A nanobody against a DUF4440 domain-containing protein

The target, a DUF4440 domain-containing protein from Actinomycetota: MTAEIELMEERRWQAMIDKDIDALNALLHAQMRYTHSNATVDTKDSYITAIKNKVFDYRNVETKDTEIQLIGENDLGLVNGQALISVLAGGRELTLDCRYTCLWKHTDNGWQFLAWHNTPLPK

The starting nanobody (VHH): EVQLVESGGGLVQPGGSLRLSCAASGGTGSTIAMGWFRQAPGKEREFVAAIDTDGDDPAYADSVKGRFTISADNSKNTAYLQMNSLKPEDTAVYYCAKWDELLSVDWGQGTLVTVSS

The predicted pose of the binder on its target:
Amino acid sequence: MTAEIELMEERRWQAMIDKDIDALNALLHAQMRYTHSNATVDTKDSYITAIKNKVFDYRNVETKDTEIQLIGENDLGLVNGQALISVLAGGRELTLDCRYTCLWKHTDNGWQFLAWHNTPLPK
Amino acid sequence: EVQLVESGGGLVQPGGSLRLSCAASGGTGSTIAMGWFRQAPGKEREFVAAIDTDGDDPAYADSVKGRFTISADNSKNTAYLQMNSLKPEDTAVYYCAKWDELLSVDWGQGTLVTVSS
Repeated sequence: MTAEIELMEERRWQAMIDKDIDALNALLHAQMRYTHSNATVDTKDSYITAIKNKVFDYRNVETKDTEIQLIGENDLGLVNGQALISVLAGGRELTLDCRYTCLWKHTDNGWQFLAWHNTPLPK
Repeated sequence: EVQLVESGGGLVQPGGSLRLSCAASGGTGSTIAMGWFRQAPGKEREFVAAIDTDGDDPAYADSVKGRFTISADNSKNTAYLQMNSLKPEDTAVYYCAKWDELLSVDWGQGTLVTVSS
């Protein structure tokens, strides 16, 4: 069961990097909330639009220490981990190293990404 | 609080030039990169150009390569967009964007550029 969430995490990261709008529409829950390091919050539609328009031009994501817990009636996947996220701006990769917590919800259409929060690591 | 102030927009004929400026002030993180996006009437905001604050490695949308030049003056936290050989399809509100080391983005209020005969 956690293997499916690991696969969904990889698909989400790759869809962000590839700017695969169709994949993002399938993976993101209609009620998704994405909280950025500066405390601004995107919805599903505003987050997808930001990726499409290269506001967040994701280039790479590396993760470690990933822990996945099935909770509720095994219909919620709670993920905690560390991510090194790279974004292209001004011809250079900018990186964010952070601890994160996110949620996946099992629906009739499969697992969908519901929430994201992160805390940047100290330099 | 971050504040981005754009200037330099206006009305210009096709083939003309304009220079936009964006001055950044405030904020809790260091500016890592600055850039420009634009939004034409009825369209989504689109990427135009960006440059890191070290100044040597700019990026451009294909539609503006060879015509627009982005530069930065890190001592003034200011980015500039030199727009040459302007076309009617360049008509848009131009928004300054600033990325910090936390990959957060701040936006200016926008400056209107109209390219028309």

The site on the target includes strand residues H36, T40, V87, A89, R92, L94, L96 and P120, loop residues S37, N38, V55, F56 and G90, and helix residues K52 and N53. The nanobody meets it with all three CDRs and with framework residues F37, E44, R45 and W107. Positions are counted sequentially along each chain, without an antibody numbering scheme. All structures and binding effects here are computed predictions, not experimental measurements.

The first variant swaps I to L at position 32, in CDR1, and is predicted to be harmless. Leucine rests against target L94 just as isoleucine does, so moving the branch point of the side chain seems to matter little. The starting design remains the current lead.

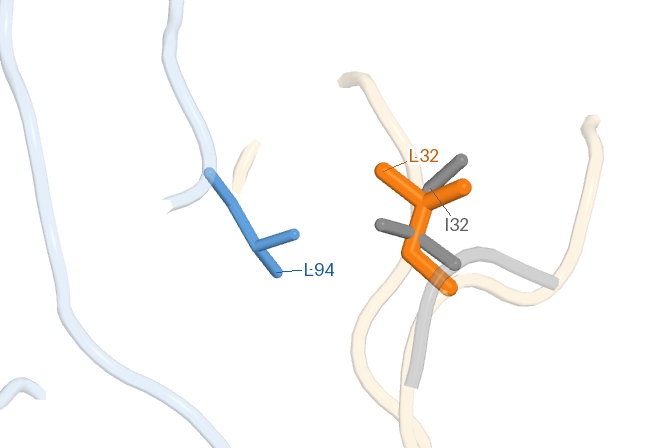
The swap of I to L at position 32 beside target L94, with the old side chain in gray, the new one in orange and the target in blue. Each close-up shows one of several predicted models, with close polar atoms joined by dashes; the description keeps to bonds found in a majority of the models.

Changing S to P at position 104, in CDR3, is predicted to be very harmful. The serine lies against target N38 and hydrogen-bonds to its backbone, whereas the proline variant cannot be placed on the target with confidence. Proline has neither a hydroxyl nor a backbone NH to donate, and it restricts the loop's shape, any of which could undo this close fit.

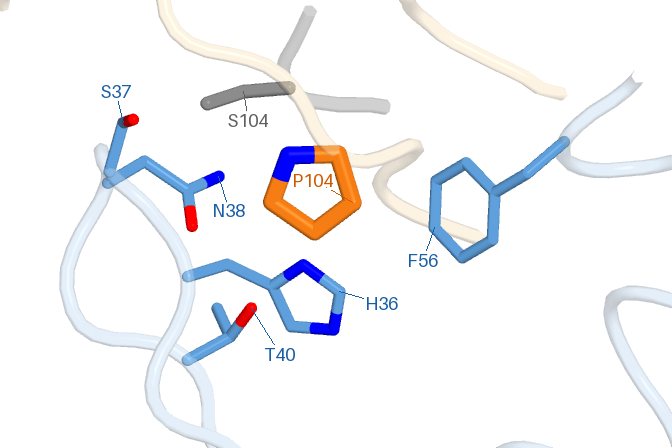
The swap of S to P at position 104, with target H36, S37, N38, T40 and F56.

With L to A at position 103, also in CDR3, the nanobody is expected to be a stronger binder. The leucine contacts target I85, V87, L94, T95 and L96, while alanine only grazes F56, V87 and L94. The surroundings shift as well: binder A33 moves from target A89 to G90, binder W99 adds contact with G90, binder L102 reaches target S37, and binder D52 loses its backbone hydrogen bond with G90. Giving up hydrophobic contact usually costs something, so a plausible reading is that the smaller residue lets the loops settle more comfortably. This variant becomes the current lead.

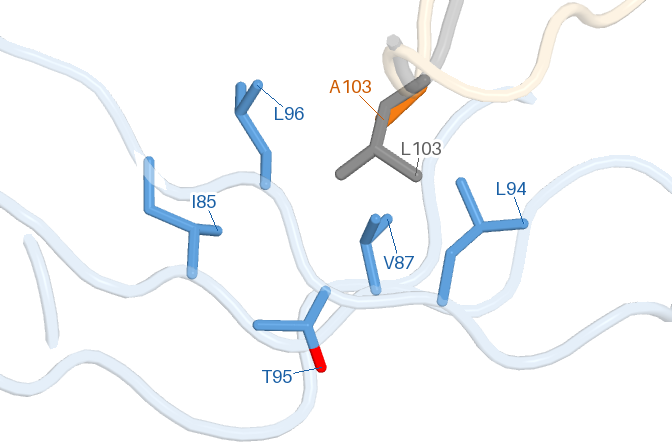
The swap of L to A at position 103, with target I85, V87, L94, T95 and L96.

The next variant pairs D to N at position 54, in CDR2, with S to R at position 104, and is expected to be a much weaker binder. In the current lead, binder D54 forms a salt bridge with target R92, and binder S104 hydrogen-bonds to the backbone of target S37 and N38. The variant has no reliable bound arrangement. Asparagine removes the charge that pairs with R92, and arginine puts a long chain where a short one fits, but the two effects cannot be separated.

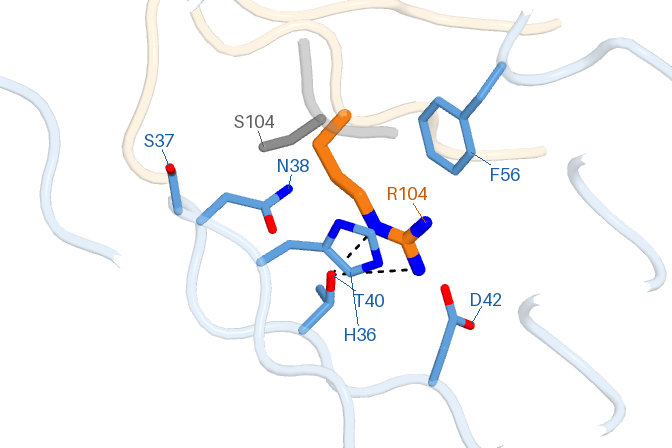
The swap of S to R at position 104, with target H36, S37, N38, T40, D42 and F56.

Swapping W to F at position 99, in CDR3, is predicted to be severely harmful. Tryptophan hydrogen-bonds to the backbone of target V55 and covers A89 and G90, and without it the modelled binding mode becomes uncertain. Phenylalanine is still aromatic, but it is smaller and lacks the indole NH. The position probably needs that donor, the broader ring, or both.

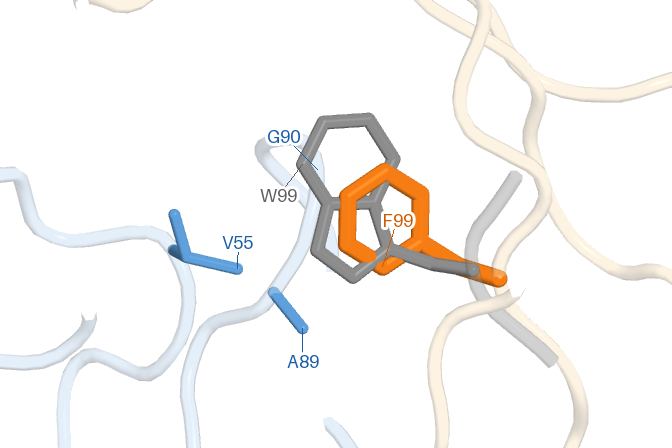
The swap of W to F at position 99, with target V55, A89 and G90.

A variant with I to Y at position 32 is expected to be a weaker binder. Tyrosine keeps the contacts isoleucine now has with target R92 and L94, adds A89, and hydrogen-bonds to the backbone of E93. Elsewhere, binder A103 closes on target V87 and binder A33 loses target G90. The ring may nudge CDR1 out of place, and its extra contacts bring no net benefit.

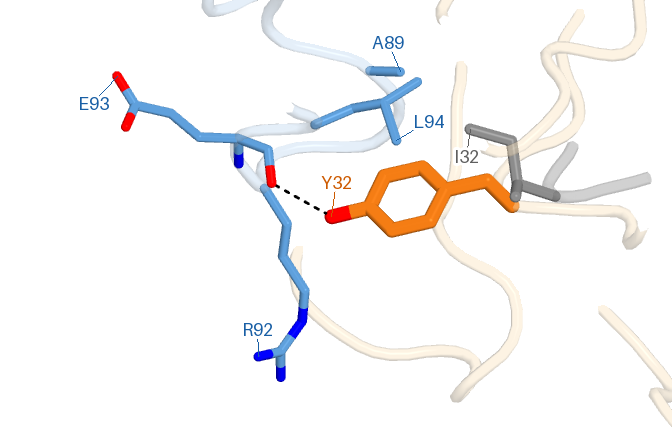
The swap of I to Y at position 32, with target A89, R92, E93 and L94.

At the same site, I to V at position 32 is predicted to be helpful. Valine keeps target L94 but lets go of R92. Binder E101 gains a salt bridge with target K123, while binder S104 loses its hydrogen bond to the backbone of target S37. The benefit may come from a small adjustment of the whole interface, since the valine itself adds no contact. The swap joins A103 in the current lead.

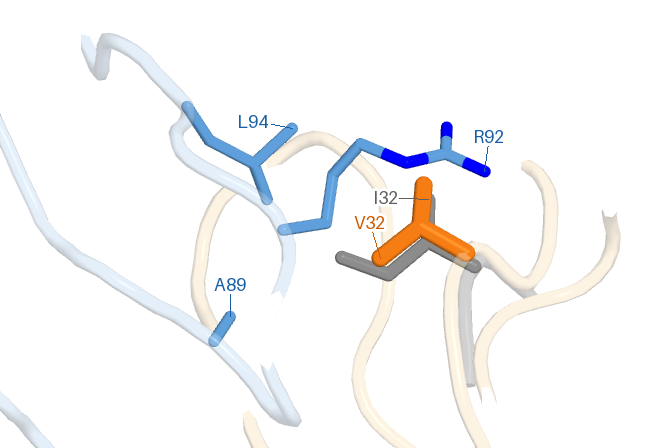
The swap of I to V at position 32, with target A89, R92 and L94.

Replacing L with M at position 102, in CDR3, is predicted to be harmless. Both residues sit against target S37 and P120, which suggests that either nonpolar chain can cover this surface. The salt bridge between binder E101 and target K123 disappears at no evident cost. The current lead keeps its leucine.

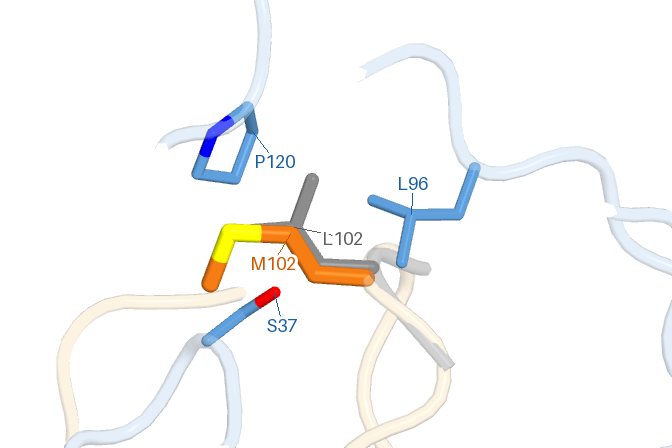
The swap of L to M at position 102, with target S37, L96 and P120.

A much weaker binder is expected from A to F at position 103. Alanine only brushes target F56, V87 and L94, and the phenylalanine variant finds no dependable position on the target. Although these neighbours are hydrophobic, the space between them probably cannot take a rigid ring, which agrees with alanine being favored over leucine.

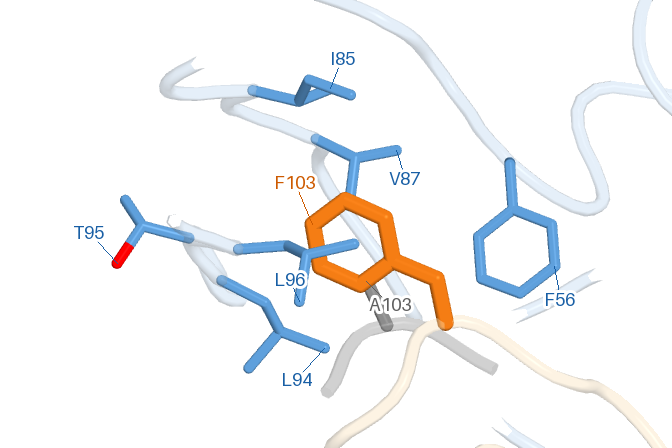
The swap of A to F at position 103, with target F56, I85, V87, L94, T95 and L96.

Together, T to L at position 53, in CDR2, and E to D at position 101, in CDR3, are predicted to be helpful. The threonine's hydrogen bond to target R92 goes, and leucine makes no lasting contact in its place. The glutamate's salt bridge with target K123 also goes, leaving the shorter aspartate just within reach of target L94. Binder L102, however, gains a backbone hydrogen bond to target S37. A better seated CDR3 could account for the gain, but neither swap can be credited alone. Both are carried into the current lead.

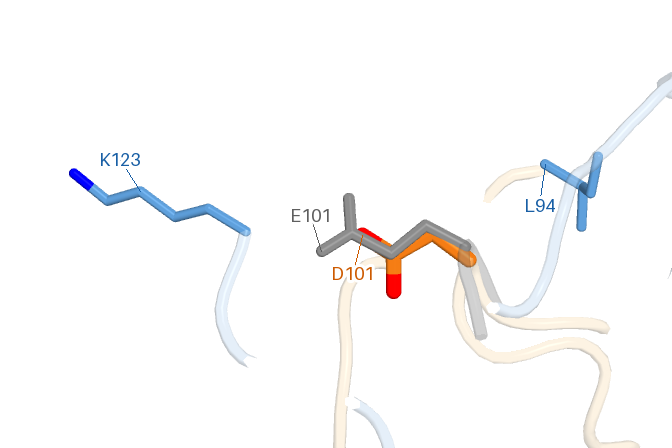
The swap of E to D at position 101, with target L94 and K123.

The swap of S to R at position 30, in CDR1, is predicted to be harmless. Serine has no persistent contact with the target, and arginine brings a positive charge near target R92. The repulsion this might cause does not show, perhaps because a flexible side chain at the rim can turn toward solvent. The swap is not kept.

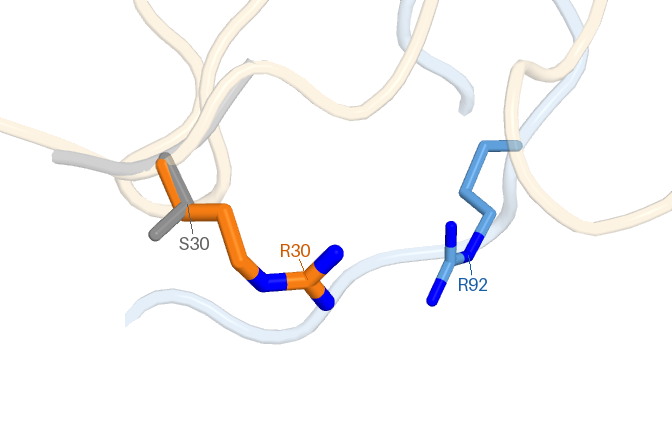
The swap of S to R at position 30, with target R92.

With S to W at position 104, the design is expected to bind far more weakly. The serine's snug contact with target N38 and its hydrogen bond to that backbone give way to a complex that cannot be modelled with confidence. Tryptophan is probably too large. Taken with the proline and arginine variants, this points to a need for a small hydrogen-bonding residue, though the arginine comes with a second swap.

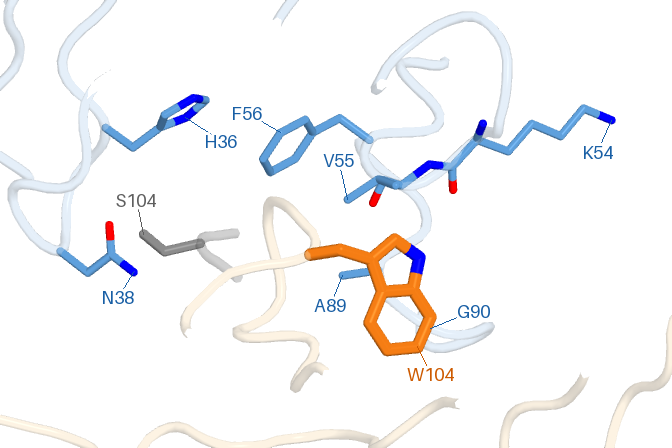
The swap of S to W at position 104, laid onto the earlier design's pose, with target H36, N38, K54, V55, F56, A89 and G90.

Combining L to R at position 53 with D to A at position 100, in CDR3, is predicted to be very harmful. Neither residue at 53 holds a steady contact. Binder D100 lightly touches target N38 and L94, and alanine retains only the touch on L94. The larger change is indirect: binder A33, A50 and W99 all come away from target G90, while binder A103 moves onto target V87. The aspartate may support the shape of CDR3, or the arginine may disturb CDR2 near the positive target R92, and this variant cannot tell them apart.

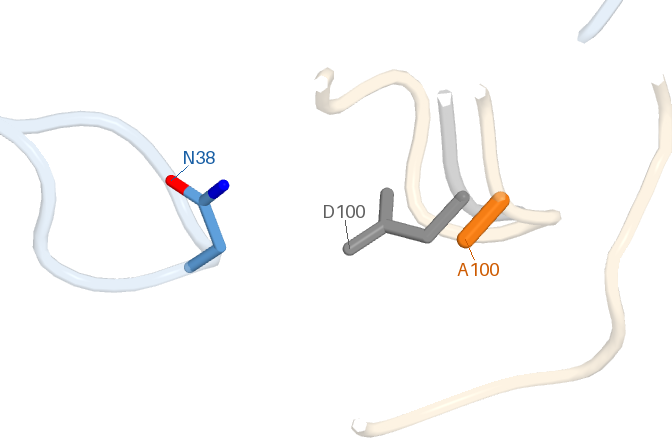
The swap of D to A at position 100, with target N38.

Changing D to S at position 57, in CDR2, is predicted to be harmless. The aspartate meets target G91 in the starting design, but it has no stable contact in the current lead, and neither does serine. Its charge appears dispensable, and the current lead is unchanged.

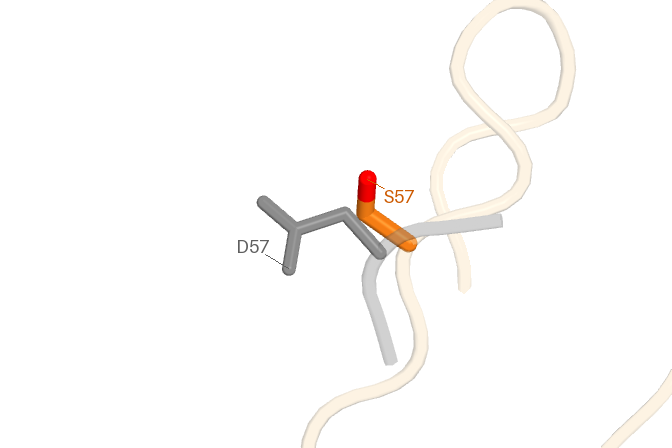
The swap of D to S at position 57, with no target residue close enough to be drawn.

A variant carrying V to M at position 32 is expected to bind about as well as the current lead. Valine by now leans on target R92, and methionine reaches both R92 and L94. Binder A33 shifts from target G90 to A89, binder A50 loses G90, and binder W99 gains target L94. Binder D52 trades its salt bridge with R92 for a backbone hydrogen bond with G90. These changes seem to cancel, so length alone does not decide this position. Valine stays.

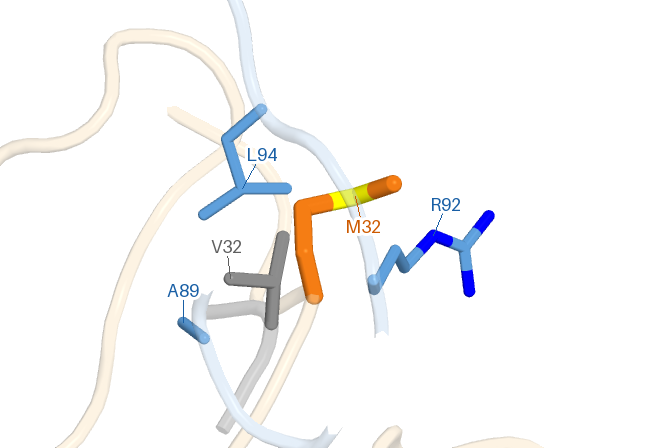
The swap of V to M at position 32, with target A89, R92 and L94.

Applied together, S to R at position 30 and D to S at position 57 are predicted to be harmless, as each is alone. The arginine again lies near the like charge of target R92, and position 57 remains clear of the target. Binder D101 picks up a salt bridge with target K123 without apparent benefit, a further sign that this pairing matters little. Neither swap is kept.

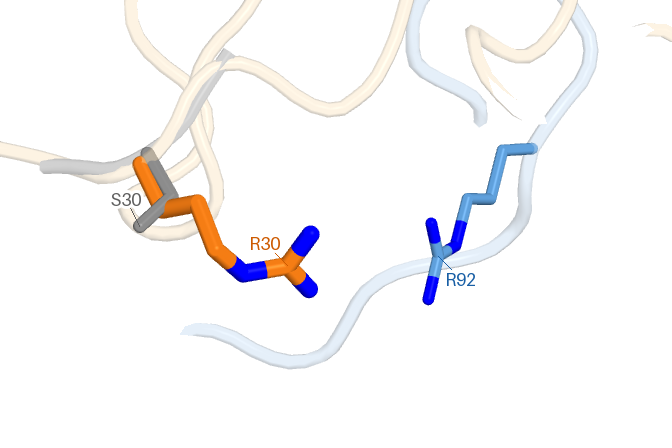
The swap of S to R at position 30, with target R92.

The swap of A to G at position 50, in CDR2, is predicted to be strongly harmful. Alanine's methyl group sits against target G90, which glycine scarcely reaches. Lost packing is one likely cause, but the methionine variant at 32 gives up this contact without penalty. Glycine may therefore also loosen the strand that supports CDR2.

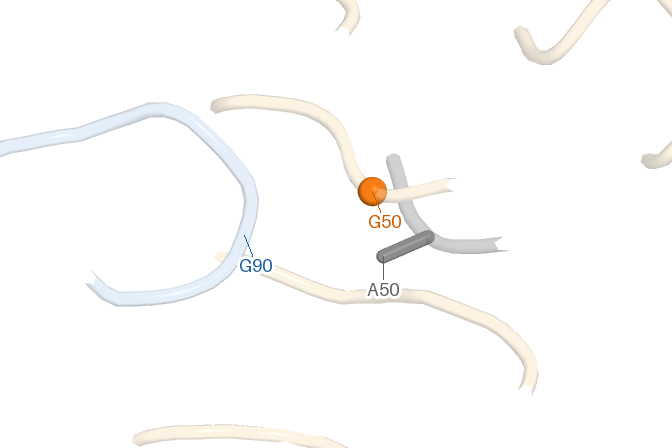
The swap of A to G at position 50, with target G90.

Pairing G to D at position 55, in CDR2, with A to I at position 103 is expected to give a weaker binder. Position 55 makes no sustained target contact with either residue. Isoleucine replaces alanine's light touches with firm contact on target V87, L94, T95 and L96, much like the original leucine. Bulk at 103 may again be the problem, but losing a glycine could also strain the CDR2 turn. The current lead stands.

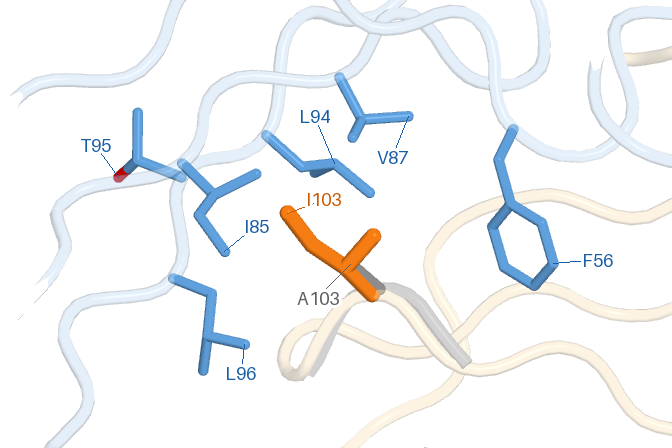
The swap of A to I at position 103, with target F56, I85, V87, L94, T95 and L96.

The best design overall carries I to V at position 32, T to L at position 53, E to D at position 101 and L to A at position 103. It is expected to be a much stronger binder than the start, with moderate confidence in its modelled interface.

Its sequence: EVQLVESGGGLVQPGGSLRLSCAASGGTGSTVAMGWFRQAPGKEREFVAAIDLDGDDPAYADSVKGRFTISADNSKNTAYLQMNSLKPEDTAVYYCAKWDDLASVDWGQGTLVTVSS

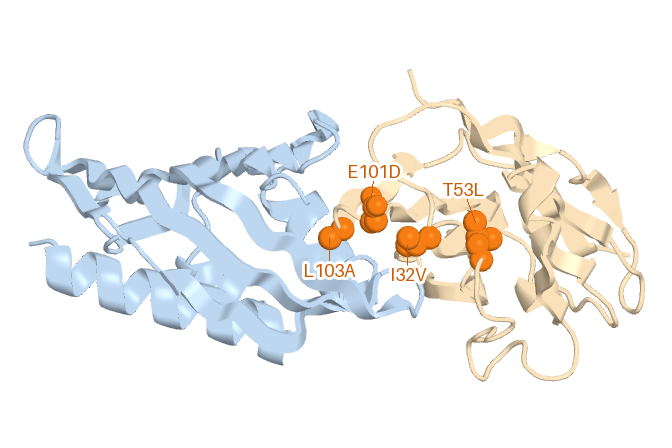
The whole final complex, with the target in pale blue, the binder in pale orange and the side chains that differ from the start as orange spheres.

The predictions favor a CDR3 that lies close along the target's backbone. Binder W99 supplies a broad ring over target A89 and G90 and a hydrogen bond to V55. Binder S104 supplies a small polar side chain at target N38, supported by hydrogen bonds from binder V105 and D106. Position 102 takes leucine or methionine against target S37 and P120, and position 103 does best as alanine despite its hydrophobic surroundings.

Around that core, the predictions favor alanine at binder position 50, beside target G90, and an aliphatic residue such as valine at 32. Binder D52 and D54 complement target R92, while binder F37, V105 and W107 surround target V55, and binder E44 and R45 hold target K52 and N53. None of these is tested alone, and neither is binder D100, which is prudent to keep. Positions 30 and 57 tolerate the swaps tried, and a salt bridge to target K123 appears optional. The changes to avoid are proline or bulk at 104, large residues at 103, phenylalanine at 99, glycine at 50 and tyrosine at 32. In these models, a close fit counts for more than added contact.